User: What chemical problem does this site on the Moraxella sulfur reduction protein DsrE pose for a nanobody?

Target: MKFLITINTDSELISYEAIALAFTLATFDHTVQLSFGKHSLTVLMDTSTRIYGMVQSLELYDLPLAYHEFGDEFGKLNPAIQAVLTTGAPVLDDYDTVLTF

Starting nanobody: QVQLVESGGGLVQPGGSLRLSCVASGFSLSDYPHIYVGWFRQAPGKEREGLSLIVGDYGNFTSYSDSVKGRFTISRDNAKNTVYLQMNSLKPEDTAVYYCVAISFLSDEMYDYWGQGTQVTVSS

Backbone model:
């Protein structure tokens, strides 16, 4: 199945649960696309959290680069986080299931 | 220690049905927000294949591989600490060892826990 998981929260815990689900679904051979909304910027800026390491591991779990909506504030992110993000908007009709966090 | 024990495998004719059970111990399915439970299978000479996943309180979400969608149903009974796989319309290509798998993240590391497996044989 193809999953889109949109994460738009400043909660570290909710972000952790969403990313953990994404990796678990990928382990079960699903195609998983992540997308970060503008409210997730502060969580991704925090290099001291488990989120910082998890997001850098997308390729390890066979996930593509994550979409983001950070605009001009993208430059505030650590280069390691910038490297796993890409511009663009997901086309919702391309996915079997959309999960929103 | 986390343990998973599968049961319910056996020999069945094509078109038949089986219900697999996976009893968890060492943790509670209802109280563990970072654990996901699902089913894999492995046929002789083939790679492990992910079949189905059940997710806890976040919307009672379930997922299925395209190979079993519409034929297999995953469910759980929190009171019995058990996950089920109802397998209908079985085909010879469903012959495999079926594994219950729990996946947990602790900090930023993934941990997986596997049962011993139960054999399912679909043959006329």
């Amino acid at each position: 199945m193809k999953f889109l998981i949109t994460i738009n929260t400043d909660s570290e815990l909710i972000s952790y649960e969403a990313i953990a689900l994404a990796f678990t679904l990928a382990t079960f051979d699903h195609t998983v696309q992540l997308s970060f909304g503008k409210h997730s910027l502060t969580v991704l800026m925090d290099t001291s959290t488990r989120i910082y390491g998890m997001v850098q591991s997308l390729e390890l779990y066979d996930l593509p680069l994550a979409y983001h909506e950070f605009g001009d504030e993208f430059g505030k992110l650590n280069p390691a986080i910038q490297a796993v993000l890409t511009t663009g908007a997901p086309v919702l009709d391309d996915y079997d299931t959309v999960l929103t966090f | 220690q986390v343990q998973l024990v599968e049961s319910g495998g056996g020999l069945v004719q094509p078109g038949g049905s089986l219900r697999l059970s996976c009893v968890a111990s060492g943790f509670s399915l209802s109280d563990y927000p970072h654990i996901y439970v699902g089913w894999f299978r492995q046929a002789p000479g083939k790679e492990r294949e992910g079949l189905s996943l059940i997710v806890g309180d976040y919307g009672n979400f379930t997922s299925y591989s395209d190979s079993v969608k519409g034929r297999f149903t995953i469910s759980r009974d929190n009171a019995k600490n058990t996950v089920y796989l109802q397998m209908n319309s079985l085909k010879p290509e469903d012959t495999a060892v079926y594994y219950c798998v729990a996946i947990s993240f602790l900090s930023d590391e993934m941990y997986d826990y596997w049962g011993q497996g139960t054999q399912v044989t679909v043959s006329s």

Advisor: The binder has to cover a largely helical surface of aliphatic and aromatic side chains while accommodating the charged and polar groups among them. All structures and binding effects here come from a computational model, not from measurement. Numbering is sequential along each chain, with no antibody scheme.

User: Binder Ser107, in CDR3, makes a backbone hydrogen bond to target Tyr16. What does S107G do?

Advisor: It is predicted to stabilize the complex and joins the parent sequence, the best design so far. The hydrogen bond remains, and binder Asp108 now rests against target Gly53 and Met54. Glycine's flexibility may let the loop settle closer.

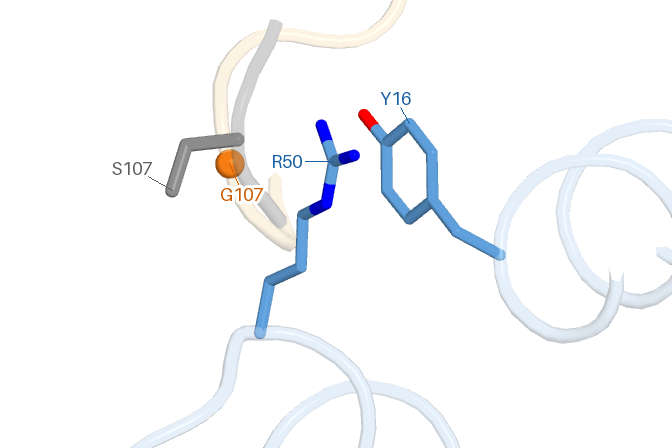
S107G beside target Tyr16 and Arg50, with the old side chain gray, the new one orange and target residues blue. Dashes in these pictures mark polar contacts in a single prediction; some don't hold up in repeat predictions, and the text doesn't count them.

User: Binder Tyr58 in CDR2 touches target Glu17, and Met110 in CDR3 touches target Tyr61. What about Y58H+M110S?

Advisor: Predicted affinity decreases sharply. His58 finds no steady partner, Ser110 only grazes target Tyr61, and binder Ile103 and Phe105 lose target Thr24 and Met54, respectively. Smaller side chains probably leave surface uncovered, though the two effects cannot be separated.

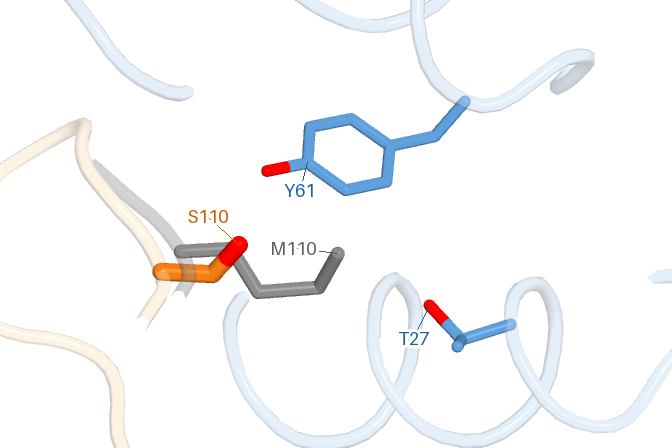
M110S with target Thr27 and Tyr61.

User: And Y36F+V55T+S104R? Binder Tyr36 in CDR1 covers target Ala20, Leu21 and Thr24, Val55 in CDR2 brushes Leu21, and Ser104 in CDR3 has no steady contact.

Advisor: Predicted affinity is essentially unchanged, so the parent sequence stays. Phe36 covers the same patch, while Thr55 and Arg104 hold no contact. Binder Asp108 gains a hydrogen bond to target Ser57, but backbone bonds to target Tyr16 and Asp29 disappear, so gains and losses may cancel.

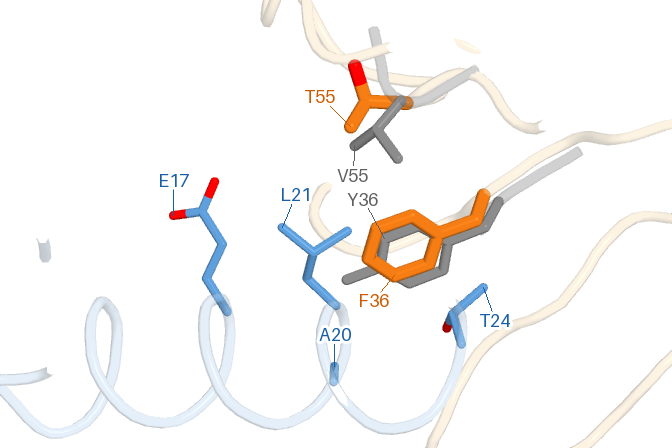
Y36F+V55T with target Glu17, Ala20, Leu21 and Thr24.

User: What does M110R do to the binder methionine's fit against target Tyr61?

Advisor: It is predicted to destabilize the complex greatly. Arg110 still meets Tyr61 and hydrogen-bonds to target Thr27, but packing elsewhere on target Tyr16, Thr24 and Met54 is lost. The new bond probably cannot repay the cost of partly burying a charge.

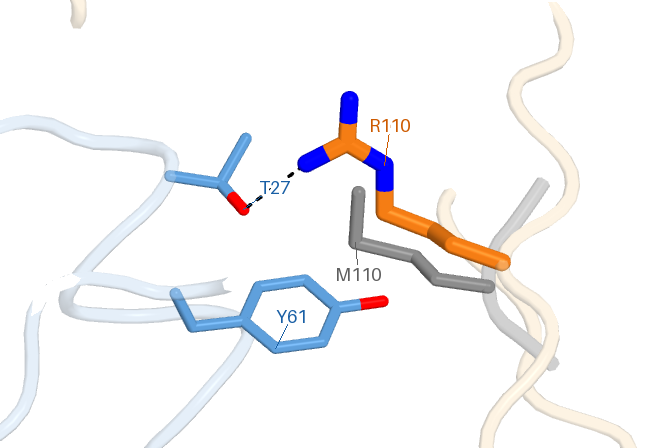
M110R with target Thr27 and Tyr61.

User: M110V keeps that neighbor of target Tyr61 nonpolar. How does it fare?

Advisor: It is far inferior by the score, and the model cannot place the binder reliably. Short, branched valine may lack methionine's reach and flexibility.

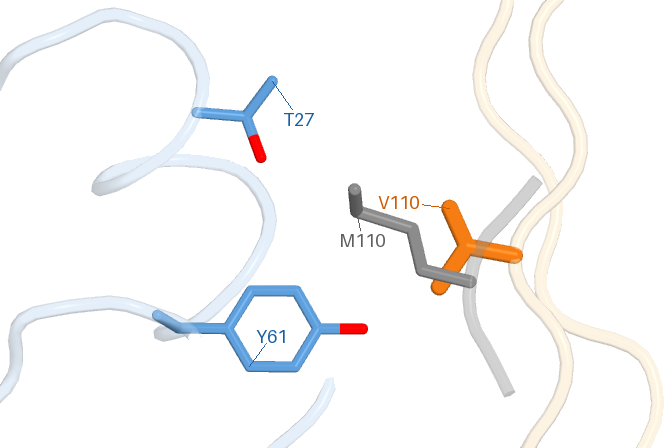
M110V with target Thr27 and Tyr61.

User: Binder Leu53 in CDR2 sits against target Thr24, Leu25 and Phe28. What follows from L53Y?

Advisor: Predicted affinity decreases steeply. No dependable binding arrangement emerges, so contacts cannot explain it, but a larger ring with a polar tip may not fit leucine's space.

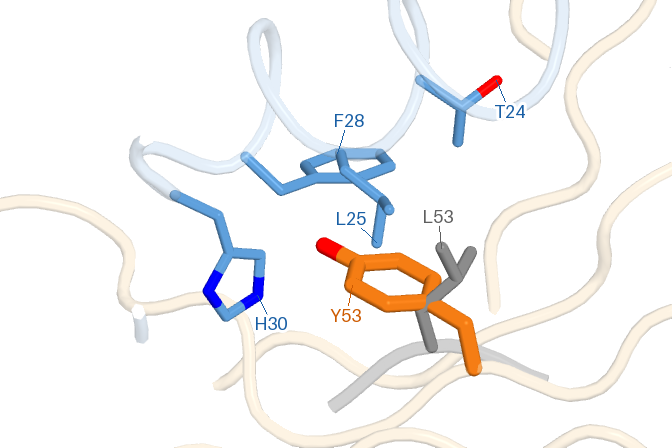
L53Y with target Thr24, Leu25, Phe28 and His30.

User: In CDR1, His34 touches target Tyr16, and Tyr36 covers target Ala20, Leu21 and Thr24. What about H34T+Y36F?

Advisor: This design is superior by the score, and both edits enter the parent sequence. Thr34 touches target Glu17 as well as Tyr16, and Phe36 keeps the ring's contacts. Compact threonine may fit better, and shedding the ring's hydroxyl may suit a mostly nonpolar patch, but neither edit is tested alone.

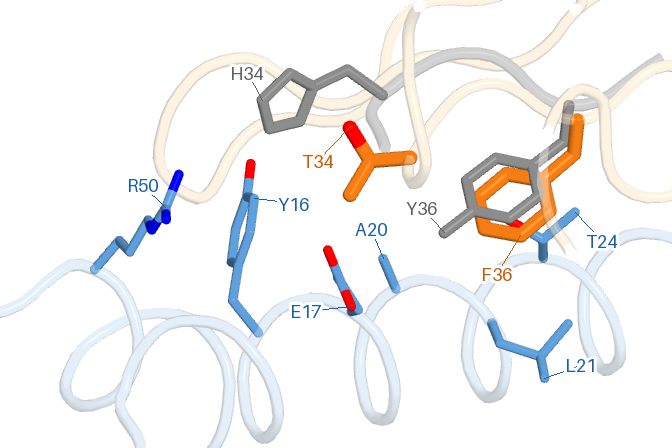
H34T+Y36F with target Tyr16, Glu17, Ala20, Leu21 and Thr24.

User: Binder Met110 still lies against target Tyr61. What does M110R do in this background?

Advisor: Predicted affinity again decreases sharply. Arg110 contacts target Tyr61 and hydrogen-bonds to target Thr27, while binder Ile103 loses target Thr24 and Phe28. In both backgrounds, arginine seems to disturb nearby packing.

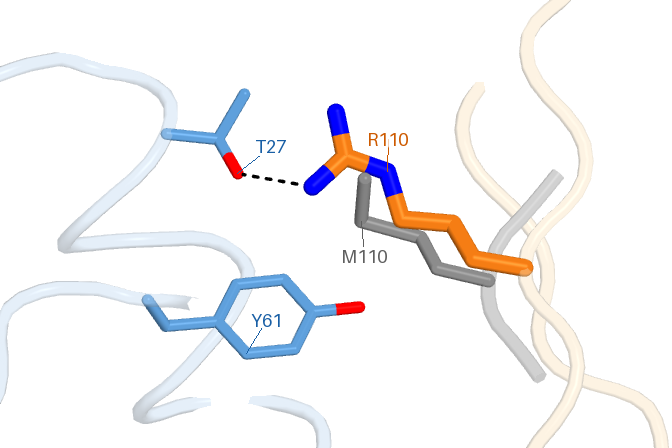
M110R beside target Thr27 and Tyr61.

User: And G107Y, where the binder's glycine has a backbone hydrogen bond to target Tyr16?

Advisor: It is predicted to destabilize the complex. Tyr107 reaches target Arg50, but the Tyr16 bond goes, and binder Asp108 trades target Gly53 for Ser57. The bulky ring probably displaces the loop.

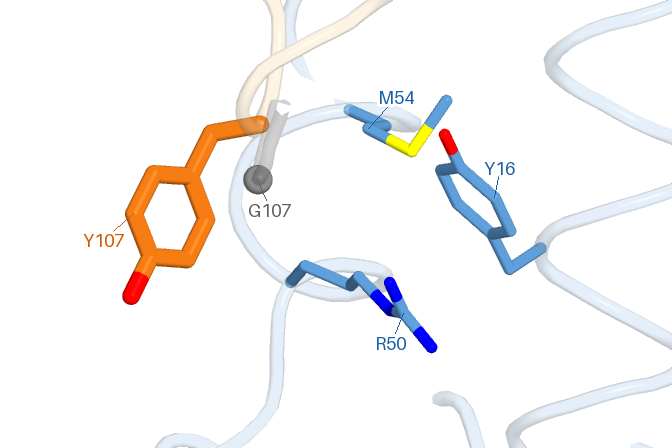
G107Y with target Tyr16, Arg50 and Met54.

User: What about T34S+L53D+F105M? Binder Thr34 meets target Tyr16 and Glu17, and binder Leu53 meets target Thr24, Leu25 and Phe28. Phe105 in CDR3 covers target Ala20, Phe23 and Met54, with a backbone bond to Tyr16.

Advisor: The design is far inferior by the score and has no trustworthy modelled placement. Putting aspartate's charge against nonpolar residues is a plausible cause, though the other edits may contribute.

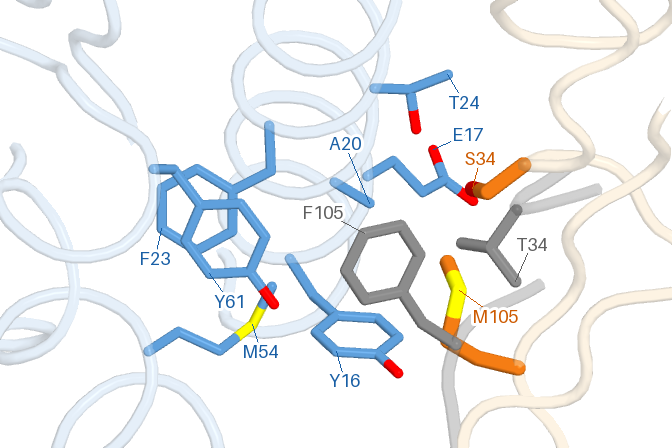
T34S+F105M overlaid on the parent's pose, with target Tyr16, Glu17, Ala20, Phe23 and Met54.

User: How does the current parent sequence take M110V, at its contact with target Tyr61?

Advisor: The edit is again predicted to destabilize the complex greatly, leaving the binder's position uncertain. Being nonpolar is apparently not enough here.

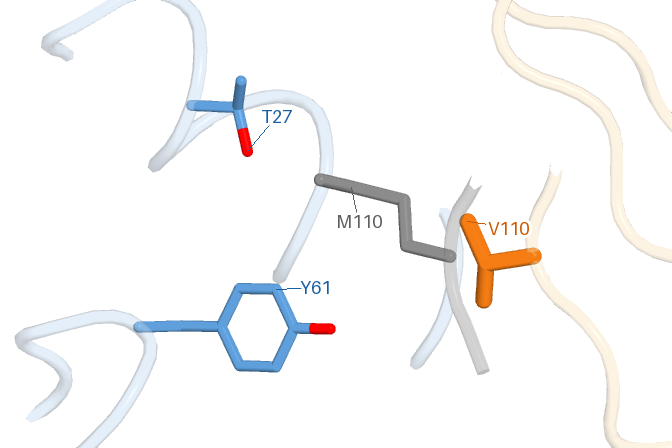
M110V overlaid on the parent's pose, with target Thr27 and Tyr61.

User: F36S removes the binder ring lying over target Ala20, Leu21 and Thr24. What happens?

Advisor: Predicted affinity decreases greatly. Ser36 only skims Thr24, and binder Lys69 loses target Met1. Serine is probably too small and polar to cover this helix face.

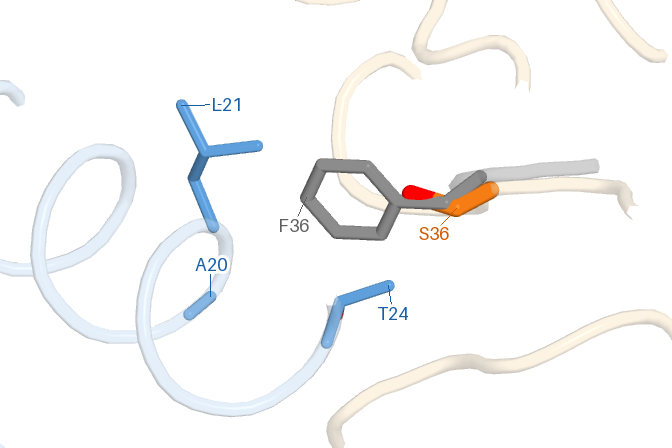
F36S with target Ala20, Leu21 and Thr24.

User: P33L+F36I replaces that same ring and CDR1's Pro33, which touches target Glu17. How does it compare?

Advisor: It is far inferior by the score. Ile36 keeps the ring's partners, but Leu33 meets target Arg50 instead, and binder Phe61 loses target Phe3 and Leu25. Either edit might shift how the binder sits.

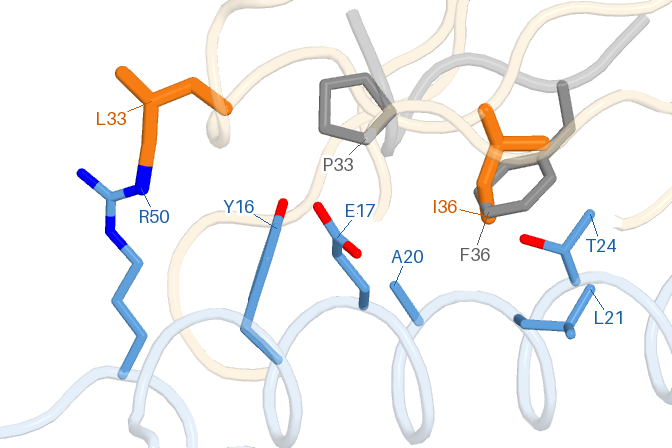
P33L+F36I with target Glu17, Ala20, Leu21, Thr24 and Arg50.

User: Binder Thr34 touches target Tyr16 and Glu17, and binder Asp108 touches target Gly53 and Met54. What does T34R+D108M do?

Advisor: Predicted affinity decreases. Arg34 keeps both partners, adds target Leu13 and forms a salt bridge with Glu17. Met108 leaves its old partners for a backbone bond to target Tyr61, and binder Gly50 loses its backbone bond to target Asp29. The rearrangement may cost more than the salt bridge supplies.

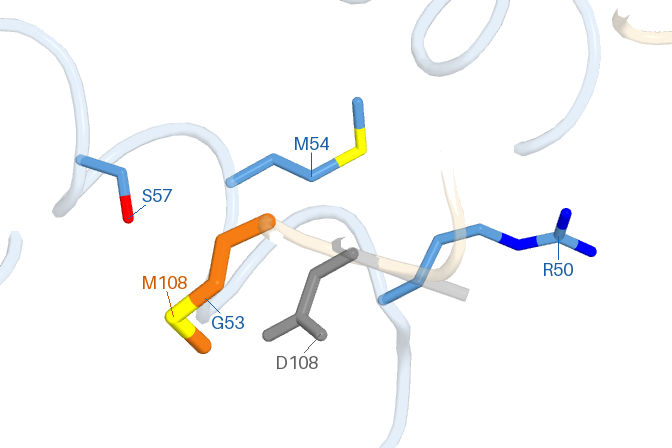
D108M with target Arg50, Gly53, Met54 and Ser57.

User: Binder Phe61 in CDR2 nestles among target Phe3, Leu21, Leu25 and Leu99. What about F61Y?

Advisor: It is predicted to destabilize the complex strongly. The new tyrosine keeps Leu21 and Leu99 but loses Phe3 and Leu25. Its hydroxyl probably suits this oily cluster poorly.

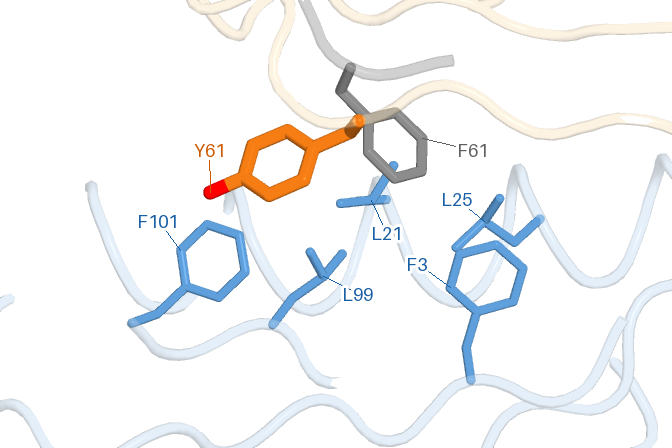
F61Y with target Phe3, Leu21, Leu25, Leu99 and Phe101.

User: And F61W, in that same cluster?

Advisor: Predicted affinity decreases, though less than with tyrosine. Trp61 holds target Phe3, Leu25 and Leu99 but loses Leu21, and the backbone bond to target Asp29 goes. The larger ring seems to preserve much of the packing while fitting less well.

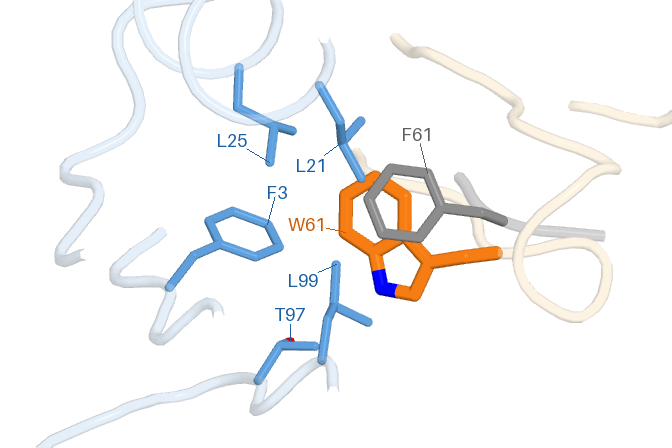
F61W with target Phe3, Leu21, Leu25, Thr97 and Leu99.

User: What does P33A do, where the binder's proline touches target Glu17?

Advisor: It is far inferior by the score, with no reliable bound geometry to inspect. Proline restricts the backbone, so it may be holding CDR1 in shape.

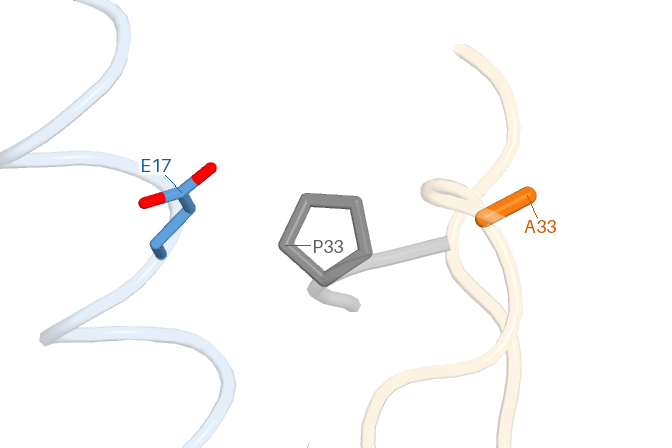
P33A overlaid on the parent's pose, with target Glu17.

User: What about Y58W+F105V+M110V? Binder Tyr58 now touches target Phe101, and binder Met110 touches target Tyr61. Binder Phe105 covers target Ala20, Phe23 and Met54.

Advisor: Predicted affinity decreases sharply. Trp58 meets target Leu21 and Phe101, and Val110 meets target Phe23 and Tyr61. Val105 keeps its backbone bond to target Tyr16 but covers only Ala20. Losing the ring may hurt, although M110V alone is already strongly disfavored.

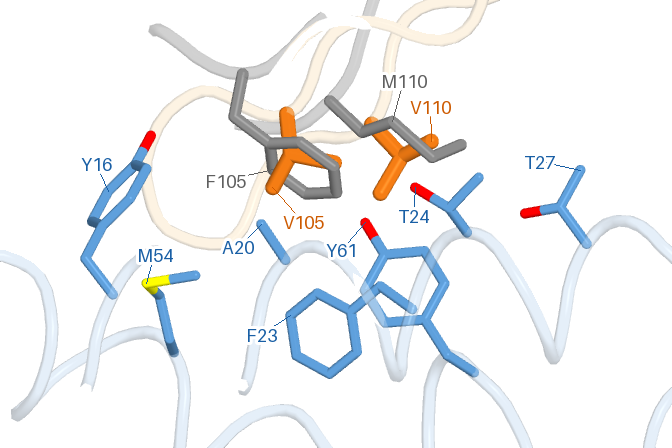
F105V+M110V with target Tyr16, Ala20, Phe23, Met54 and Tyr61.

User: And Y32G+V55T+L106V? Tyr32 in CDR1 has no steady contact, binder Val55 brushes target Leu21, and Leu106 in CDR3 brushes target Tyr16.

Advisor: The combination is predicted to stabilize the complex and becomes the parent sequence. The edited residues engage the target no more than before. Binder Thr34 gains target Ala20, while binder Ile103 loses target Thr27 and Phe28. These contacts do not explain the gain, and no single edit can take the credit.

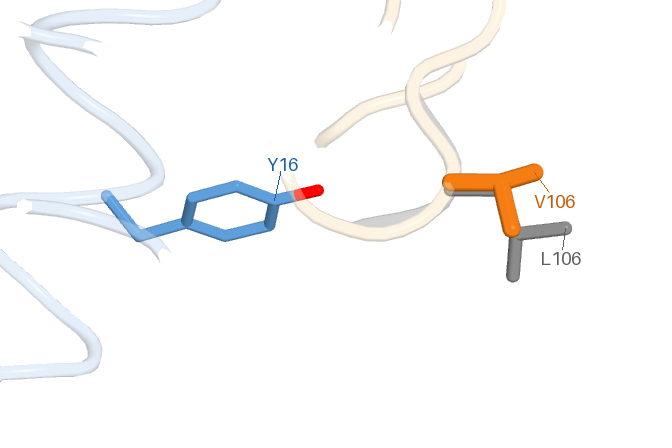
L106V with target Tyr16.

User: Which design is best overall?

Advisor: The one carrying Y32G+H34T+Y36F+V55T+L106V+S107G. It is far superior to the start by the score, and its interface is predicted with confidence.

Final nanobody: QVQLVESGGGLVQPGGSLRLSCVASGFSLSDGPTIFVGWFRQAPGKEREGLSLITGDYGNFTSYSDSVKGRFTISRDNAKNTVYLQMNSLKPEDTAVYYCVAISFVGDEMYDYWGQGTQVTVSS

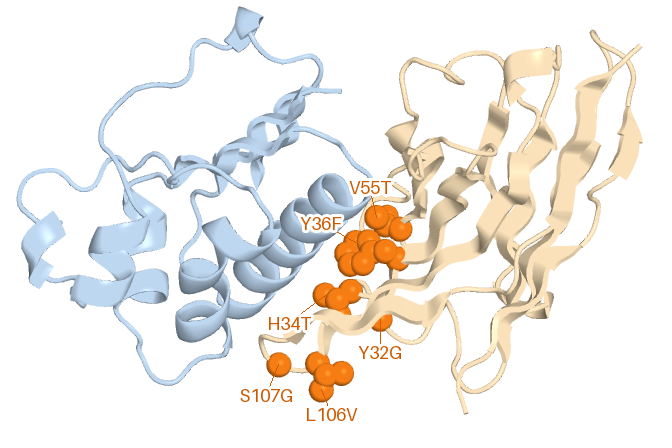
The whole final complex, with the target pale blue, the binder pale orange and side chains that differ from the start as orange spheres.

User: What does this target want from a binder?

Advisor: The predictions favor closely fitted nonpolar side chains. On the target helix running through Ala20 to Phe28, that means an aromatic ring at binder position 36, leucine at 53 and probably phenylalanine at 105, which is never edited alone. Phenylalanine at binder position 61 best suits the cluster around target Phe3 and Leu25, and long, flexible, uncharged methionine at 110 best suits target Tyr61.

Around that core, they favor binder Pro33 and Gly107, probably for loop shape, and Thr34 together with Phe36. The best design also keeps binder Asp108 against target Arg50, Gly53 and Met54, while framework Phe40, Gly50 and Ser63 meet target Phe28, Asp29 and His30, respectively.

The predictions argue against shrinking the binder's core side chains, adding charge at 110, or placing tyrosine at 53, 61 or 107. A new hydrogen bond or salt bridge is not expected to help if it comes at the expense of existing packing.